The chemical problem at this site was that greasy and charged surfaces lay side by side. The target, a bacterial cation transport regulator, presented aromatic rings, prolines and small aliphatic groups among glutamates and lysines, so a binder had to cover the former without stranding the latter. Every structure and binding outcome here was computed, and none was measured in an assay.

The target sequence: MPYASISELPDAVRDHVPKHAQEIYKEAFNSAWNEYADKDARRGDESREEAAHKVAWAAVKKQYRKGADGDWHAQSPSRKVRTAGRAP

The starting binder, a nanobody: QVQLQESGGGLVQAGGSLRLSCAKSGRGVIVIGMGWFRQAPGKEREFVAAISDSGGRTNYADSVKGRFTILRDKGMNTAYLQMNSLEPEDTAVYYCAAKARDMDTDPISYFWGQGTQVTVSS

Predicted structure:
Amino acid sequence: MPYASISELPDAVRDHVPKHAQEIYKEAFNSAWNEYADKDARRGDESREEAAHKVAWAAVKKQYRKGADGDWHAQSPSRKVRTAGRAP
Amino acid sequence: QVQLQESGGGLVQAGGSLRLSCAKSGRGVIVIGMGWFRQAPGKEREFVAAISDSGGRTNYADSVKGRFTILRDKGMNTAYLQMNSLEPEDTAVYYCAAKARDMDTDPISYFWGQGTQVTVSS
């Protein structure tokens, strides 16, 4: 398992991404790393390392977005259902 | 913006050792690997060594295997190149490189240092 703990993650993730999102990154990276042991499971010219980091960061961005402060923050949990029906 | 600063180059006699350091600074990218390239006079820049961020996996050019070791310091964002049993053919400008993914976009880019001279005399 390439990352045993979130303390081993890249500094940009550790310094600018909340700890819950760091766990997402770590788990997604380790899972993708195992999946991509077979080169045929990868797309394009990406290395195993590159592909796993791409998957990990994409997993974080599903639930987190960059704020004006340059740090990453969780999206609201119920964003669509509660607000989208306000149109007359 | 990522910046890389090499240090530790210099003049050394054949059979000697040097240790290069590369310190990374800057924000906005996920560094996934660091490495060293070199360029001797009249030659193209060539790969020397690389280390991944995940698991610390290393890769070396055949010409340096067994003599050079790449290391990193997790807490300092620093890569090192320990160069032992140096030969005159190792004389080159050594460049640090970082492979990084921009946190806002997808493309991977290389970032380069300015280089440090290593001269091995007989």

Numbering runs sequentially along each chain, without an antibody scheme. Substitutions always refer to the binder, and each round began from the running best, initially the starting design.

Round 1 changed Ile30 to Val and Ile32 to His in CDR1, and Asp53 to Tyr in CDR2. On the target, Ile30 had touched Pro10, Val13 and Trp57, Ile32 had touched Glu50 and His53, and Asp53 had met Pro10 and hydrogen-bonded to Tyr3. The variant was predicted to grip far more loosely. It had no reliable placement, leaving the cause unclear.

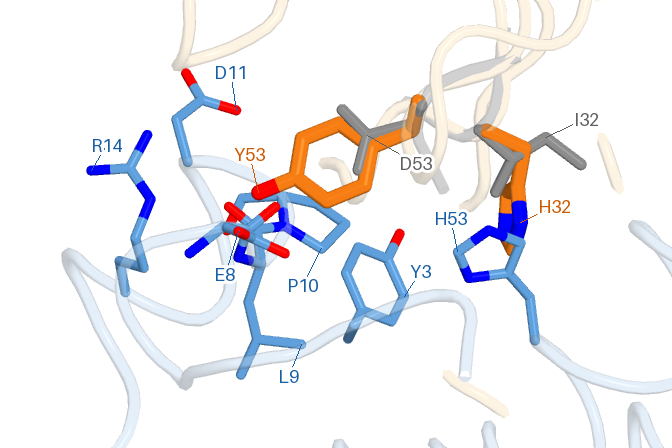
Asp53 to Tyr and Ile32 to His, overlaid on the earlier pose near target Tyr3, Pro10 and His53, with old side chains gray, new ones orange and target residues blue. The close-ups each come from a single predicted structure, whose polar contacts are dashed; the description keeps to bonds found in a majority of the models.

Round 2 combined Ser54 to Phe in CDR2 with Asp102 to Ser in CDR3. Ser54 had lain against target Tyr3 and Phe29 and hydrogen-bonded to Glu49, while Asp102 had no lasting partner. So edited, the binder was expected to bind much less strongly. No dependable complex emerged to implicate either change.

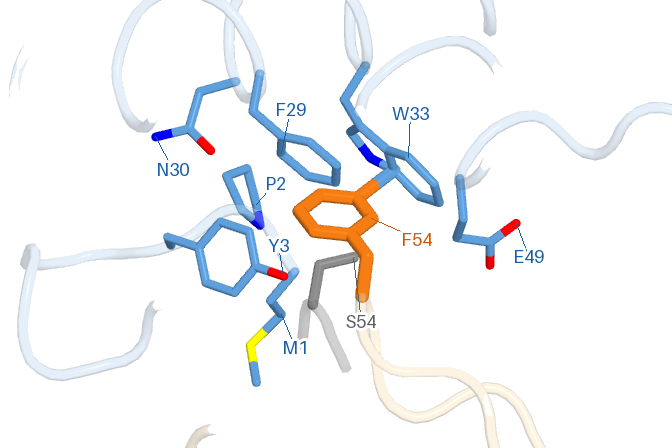
Ser54 to Phe beside target Tyr3, Phe29, Trp33 and Glu49.

Round 3 tried Ser54 to Ile, at the same spot, with Arg101 to Asp. CDR3's Arg101 had touched target Lys54 and hydrogen-bonded to the Glu50 backbone. Predicted affinity declined steeply. The pose was uncertain, though a carboxylate near target Glu50 may have been unwelcome.

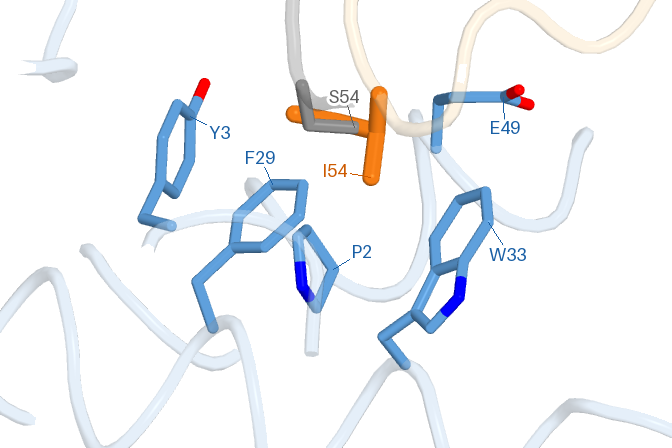
Ser54 to Ile among target Pro2, Tyr3 and Phe29.

Round 4 made Ser54 to Asp, Arg101 to Pro and Asp104 to Thr, altering those same contacts plus Asp104's salt bridge to target Lys66. With these included, the binder was predicted to underperform the running best badly and found no convincing orientation. An acid facing target Glu49 and the missing bridge were both plausible costs.

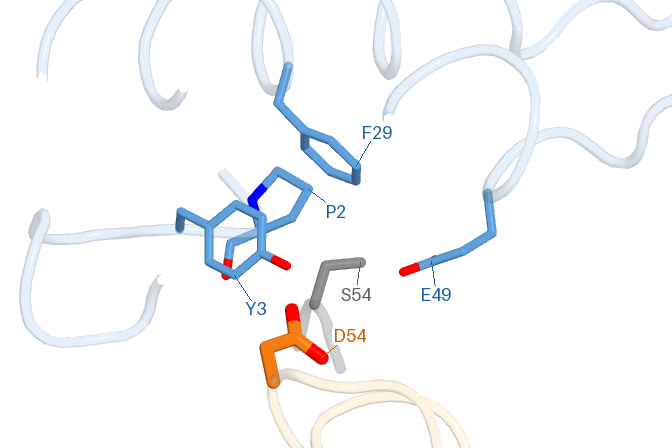
Ser54 to Asp, overlaid on the earlier pose by target Tyr3 and Glu49.

Round 5 paired Ile32 to Tyr with Met103 to Phe. Ile32 had rested on target Glu50 and His53, and Met103 on Ala12, Trp57 and Trp72, its backbone hydrogen-bonding to Trp57. The modelled grip was far looser, with no trustworthy pose. Rigid rings may have fitted poorly where aliphatic chains had sat.

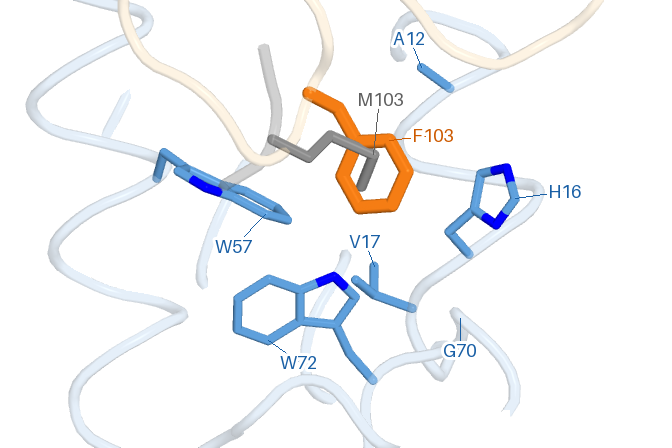
Met103 to Phe near target Ala12, Trp57 and Trp72.

Round 6 changed Asp53 to Trp and Ser54 to Pro, replacing the hydrogen-bonding partners of target Tyr3 and Glu49. This binder was expected to bind about as strongly, and was not kept. Trp53's backbone bonded to target His53, and Pro54 touched Pro2, Tyr3 and Phe29. Ile30 and Ile32 gained contacts while Lys99 and Met103 lost some, suggesting an even trade.

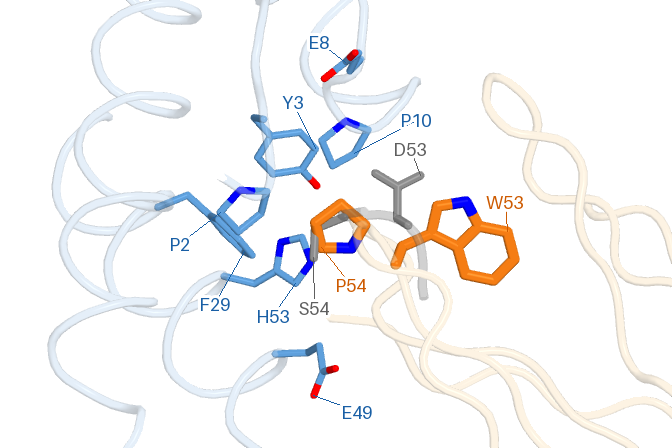
Ser54 to Pro and Asp53 to Trp near target Tyr3, Phe29 and His53.

Round 7 took Asp53 to Ile and Asp104 to Trp, removing the partners of target Tyr3 and Lys66. Computed affinity fell sharply. No binding mode could be assigned, although neither new side chain could have reproduced the polar bond it replaced.

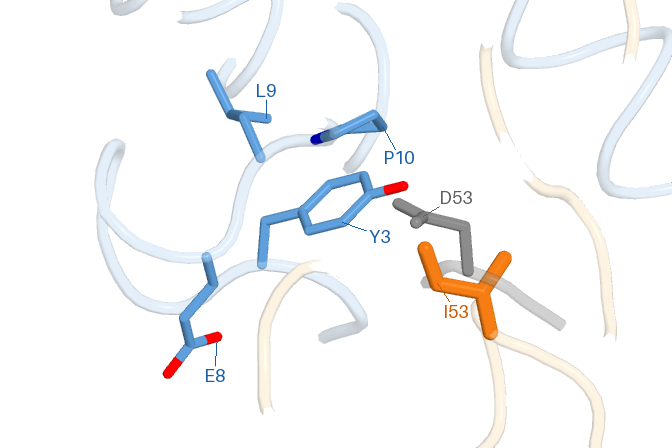
Asp53 to Ile beside target Tyr3, Leu9 and Pro10.

Round 8 combined Asp53 to His, Ser54 to Phe and Arg101 to Leu. The old CDR2 pair had contacted target Tyr3, Pro10, Phe29 and Glu49, and Arg101 had met Glu50 and Lys54. The variant was predicted to outbind the running best, and replaced it.

Binder His53 kept the hydrogen bond to target Tyr3 while nestling against Tyr3, Leu9 and Pro10. Phe54 spread across target Met1, Pro2, Tyr3, Phe29, Trp33 and Glu49, retaining the backbone bond to Glu49, and Leu101 lay on Lys54 and Trp57. Greater nonpolar burial probably helped, but no single substitution earned the credit. Phe54 had also appeared in round 2, so its companions evidently mattered.

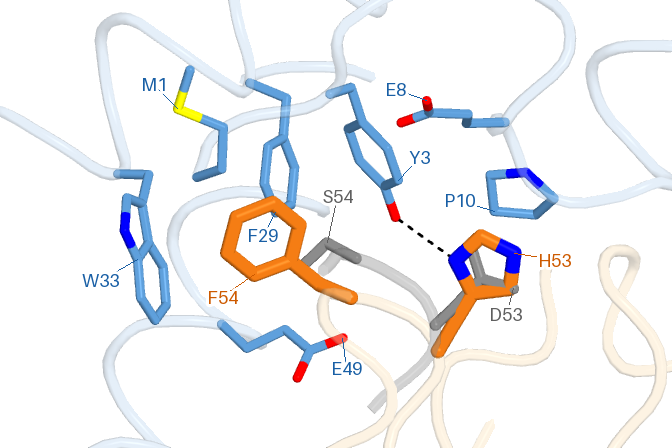
Ser54 to Phe and Asp53 to His amid target Tyr3, Pro10, Phe29 and Trp33.

Round 9 tried His53 to Tyr and Phe54 to Ile around target Tyr3, plus Asp106 to Phe, whose acid had paired with target Lys61. The binder was predicted to grip much more loosely. Tyr53 touched only target Tyr3, without the hydrogen bond, and Ile54 lost Met1 and the backbone bond to Glu49. Phe106 reached target His53, Lys54 and Trp57, but that packing apparently could not repay the combined losses.

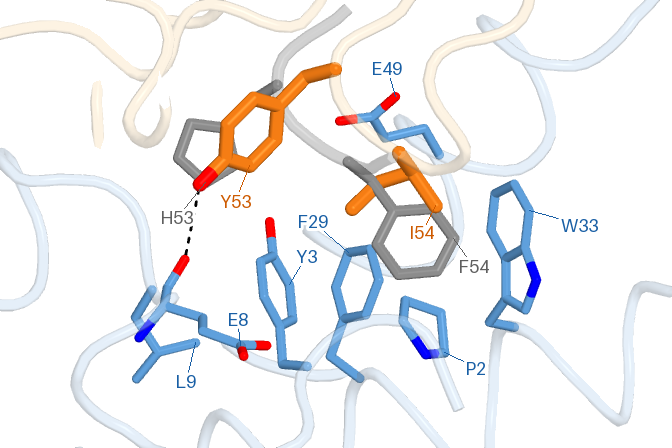
Phe54 to Ile and His53 to Tyr near target Tyr3, Phe29 and Trp33.

Round 10 changed Gly55 to Arg and Pro107 to Ser, neither original having a consistent target contact. The edited binder was expected to bind more strongly and became the running best. Arg55 lay against target Met1 and Trp33, Ser107 had no regular partner, and Met103 gained a backbone bond to target Lys61. Either added coverage or a more pliable CDR3 could have contributed.

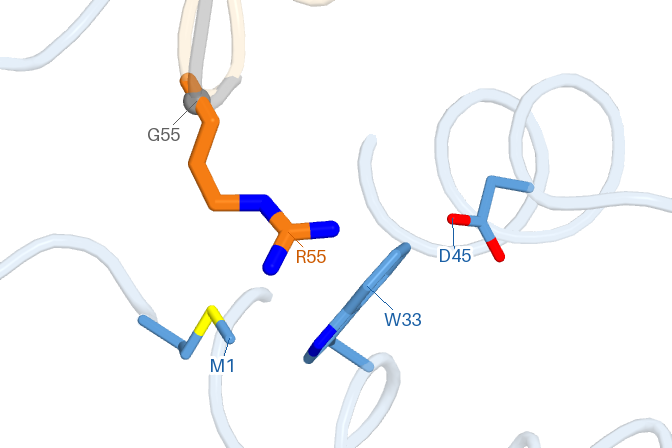
Gly55 to Arg beside target Met1, Trp33 and Asp45.

Round 11 made His53 to Ser and Arg55 to Gly, removing side chains that had covered target Tyr3, Leu9, Pro10, Met1 and Trp33. Predicted affinity held steady, and the running best stayed. Ser53 only grazed the target and Gly55 made no lasting contact, but Ile30 reached target Tyr25 and Leu101 reached target His53, perhaps compensating. Neither removed side chain seemed indispensable.

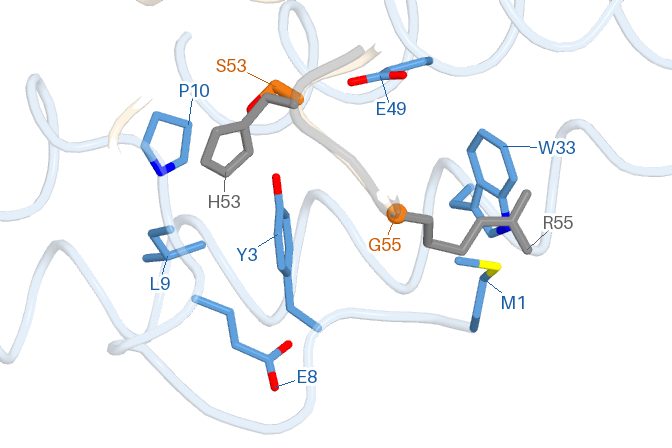
His53 to Ser and Arg55 to Gly near target Met1, Tyr3 and Pro10.

Round 12 altered CDR1 with Val29 to Phe, Ile32 to Leu and Gly33 to Thr. Val29 had brushed target Ala12, Ile32 had rested on Glu50 and His53, and Gly33 had no partner. The variant was predicted to outbind the running best and was carried forward. The new residues had the same contacts, and Arg27 lost its packing against target His16, so the contacts did not explain the gain.

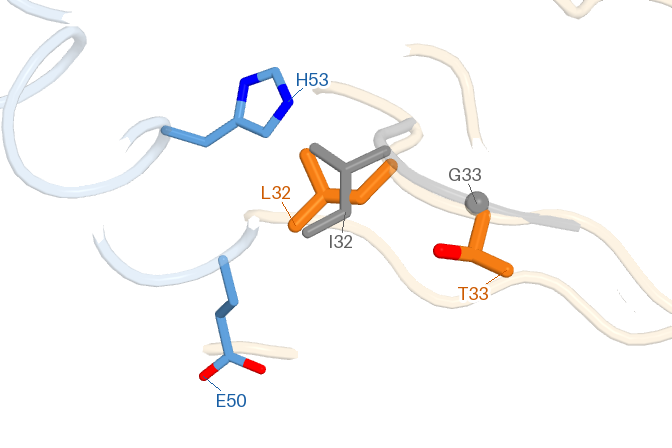
Ile32 to Leu and Gly33 to Thr by target Glu50 and His53.

Round 13 combined Phe29 to Trp, Phe54 to Ile and Asp104 to Thr. Binder Phe29 had skimmed target Ala12, Phe54 had filled the aromatic patch, and Asp104 had bonded to Lys61 and Lys66. The modelled grip loosened. Trp29 added no contact, Ile54 missed target Trp33, Arg55 left Met1, and Thr104 kept the backbone bond to Lys61 but lost the Lys66 bridge. Thinner packing and the lost charge probably both counted.

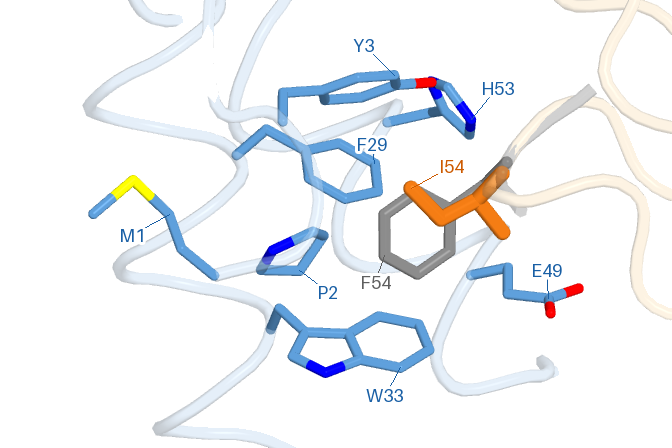
Phe54 to Ile among target Tyr3, Phe29 and Trp33.

Round 14 tried Ile30 to Glu, Leu32 to Ala and Arg55 to Pro. These had respectively touched the target's Pro10, Val13 and Trp57, its Glu50 and His53, and its Met1. The binder was expected to bind far less strongly and had no credible pose. Putting a charge into Ile30's greasy seat was one likely penalty.

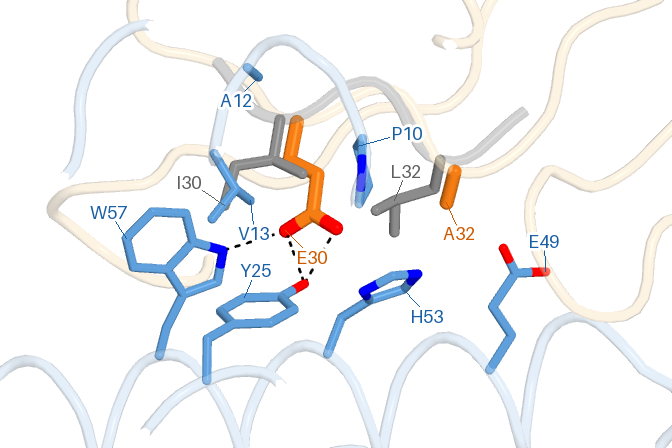
Ile30 to Glu and Leu32 to Ala near target Val13, His53 and Trp57.

Round 15 paired Arg27 to Thr with Ile30 to Leu. CDR1's Arg27 had bonded to target His16, the Gly70 backbone and Asp71, while Ile30 held its usual seat. Computed affinity declined. Thr27 made no lasting contact, Leu30 traded target Trp57 for Ala12 and Tyr25, and Met103 lost Trp72. Threonine was presumably too short, and leucine's different branching may have shifted the packing.

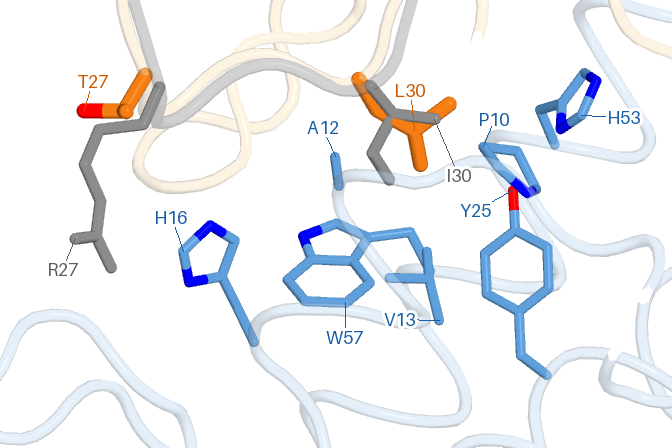
Ile30 to Leu and Arg27 to Thr near target Val13, His16 and Tyr25.

Round 16 made Asp104 to Asn, Thr105 to Val and Ile108 to Leu. Asp104 had engaged target Lys61 and Lys66, Thr105 had grazed Lys61, and Ile108 had lain on Glu50 and Lys54. The variant was predicted to underperform the running best. Val105 still grazed target Lys61, but Asn104 lost the salt bridge, Leu108 lost Lys54, and Met103 lost its Lys61 bond. Since Asn resembles Asp in shape, this suggested that charge mattered, though it was not isolated.

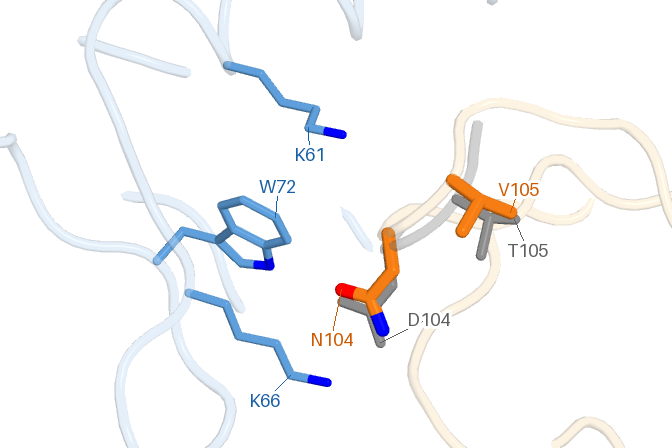
Asp104 to Asn and Thr105 to Val by target Lys61, Lys66 and Trp72.

Round 17 changed Ile30 to Trp, His53 to Val and Ile108 to Gln. The first two had flanked target Pro10, and Ile108 had covered Glu50 and Lys54. The predicted grip was much looser. Trp30 exchanged target Pro10 for Ala12, Val53 lost Tyr3, and Gln108 swapped its packing for a hydrogen bond to Glu46. Arg27, Arg55 and Arg57 also shed contacts, as if the bulky indole had displaced the binder.

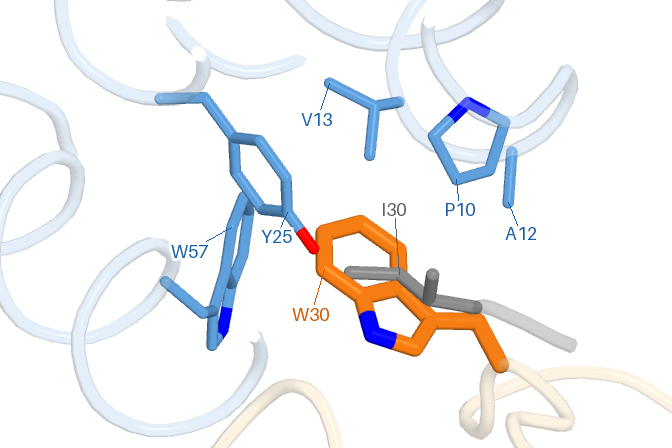
Ile30 to Trp among target Ala12, Val13 and Trp57.

Round 18 combined Arg27 to Asn, Ile30 to Thr and Lys99 to Ser. Arg27 had bridged to target Asp71, Ile30 had met Pro10, Val13 and Trp57, and Lys99 had bridged to Glu46 and Glu50. The binder was expected to bind much less strongly. Asn27 had no regular partner, Thr30 retained only target Pro10, and Ser99 scarcely reached Glu50. These small polar residues apparently lacked the necessary reach, charge and grease.

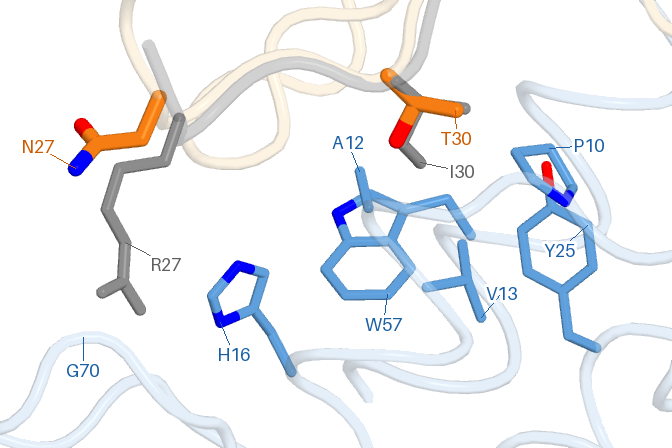
Ile30 to Thr and Arg27 to Asn near target Pro10, Val13 and His16.

Round 19 tried Arg57 to Tyr and Lys99 to Ala. CDR2's Arg57 had lain on target Asp45 and Glu46 and bridged to Glu49, while Lys99 paired with Glu46 and Glu50. Predicted affinity declined. Tyr57 found target Trp33 and Ala99 had no steady partner, which probably left the acidic cluster poorly matched.

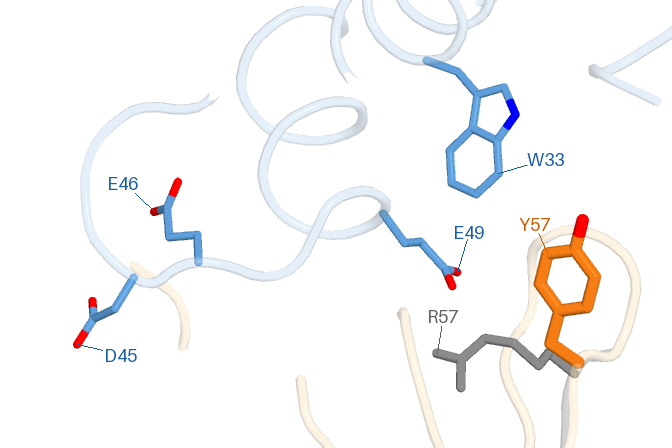
Arg57 to Tyr beside target Trp33, Asp45, Glu46 and Glu49.

The overall best was the round 12 design, which carried the substitutions from rounds 8, 10 and 12. It had a confidently modelled interface and was predicted to bind far better than the start.

Its sequence: QVQLQESGGGLVQAGGSLRLSCAKSGRGFIVLTMGWFRQAPGKEREFVAAISHFRGRTNYADSVKGRFTILRDKGMNTAYLQMNSLEPEDTAVYYCAAKALDMDTDSISYFWGQGTQVTVSS

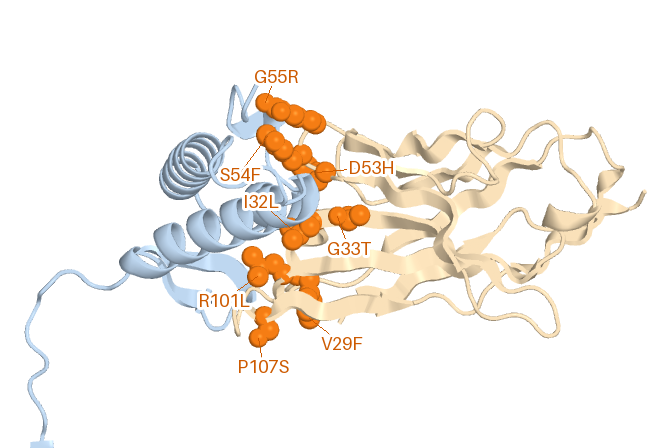
The final complex, with the target pale blue, the binder pale orange and side chains differing from the start as orange spheres.

The predictions favored a nonpolar core bordered by matched charges, though substitutions always came in groups, so individual preferences remained inferences. In the binder's core, they favored Ile30 on target Pro10, Val13 and Trp57, an aromatic at 54 against Tyr3, Phe29 and Trp33, and aliphatic chains at 32, 101, 103 and 108 along the stretch from Glu50 to Trp57, with Met103 also reaching Trp72. Binder His53 and Arg55 made plausible contacts but appeared more negotiable.

Around that core, the predictions favored long cations at binder 27 for target Asp71 and at 57 and 99 for Glu46, Glu49 and Glu50, with acids at binder 104 and 106 for target Lys66 and Lys61. They argued against neutralizing those charges, placing acids beside the target's glutamates, putting rings at binder 32 or 103, or replacing Ile30, since every variant that did so was computed to bind more weakly.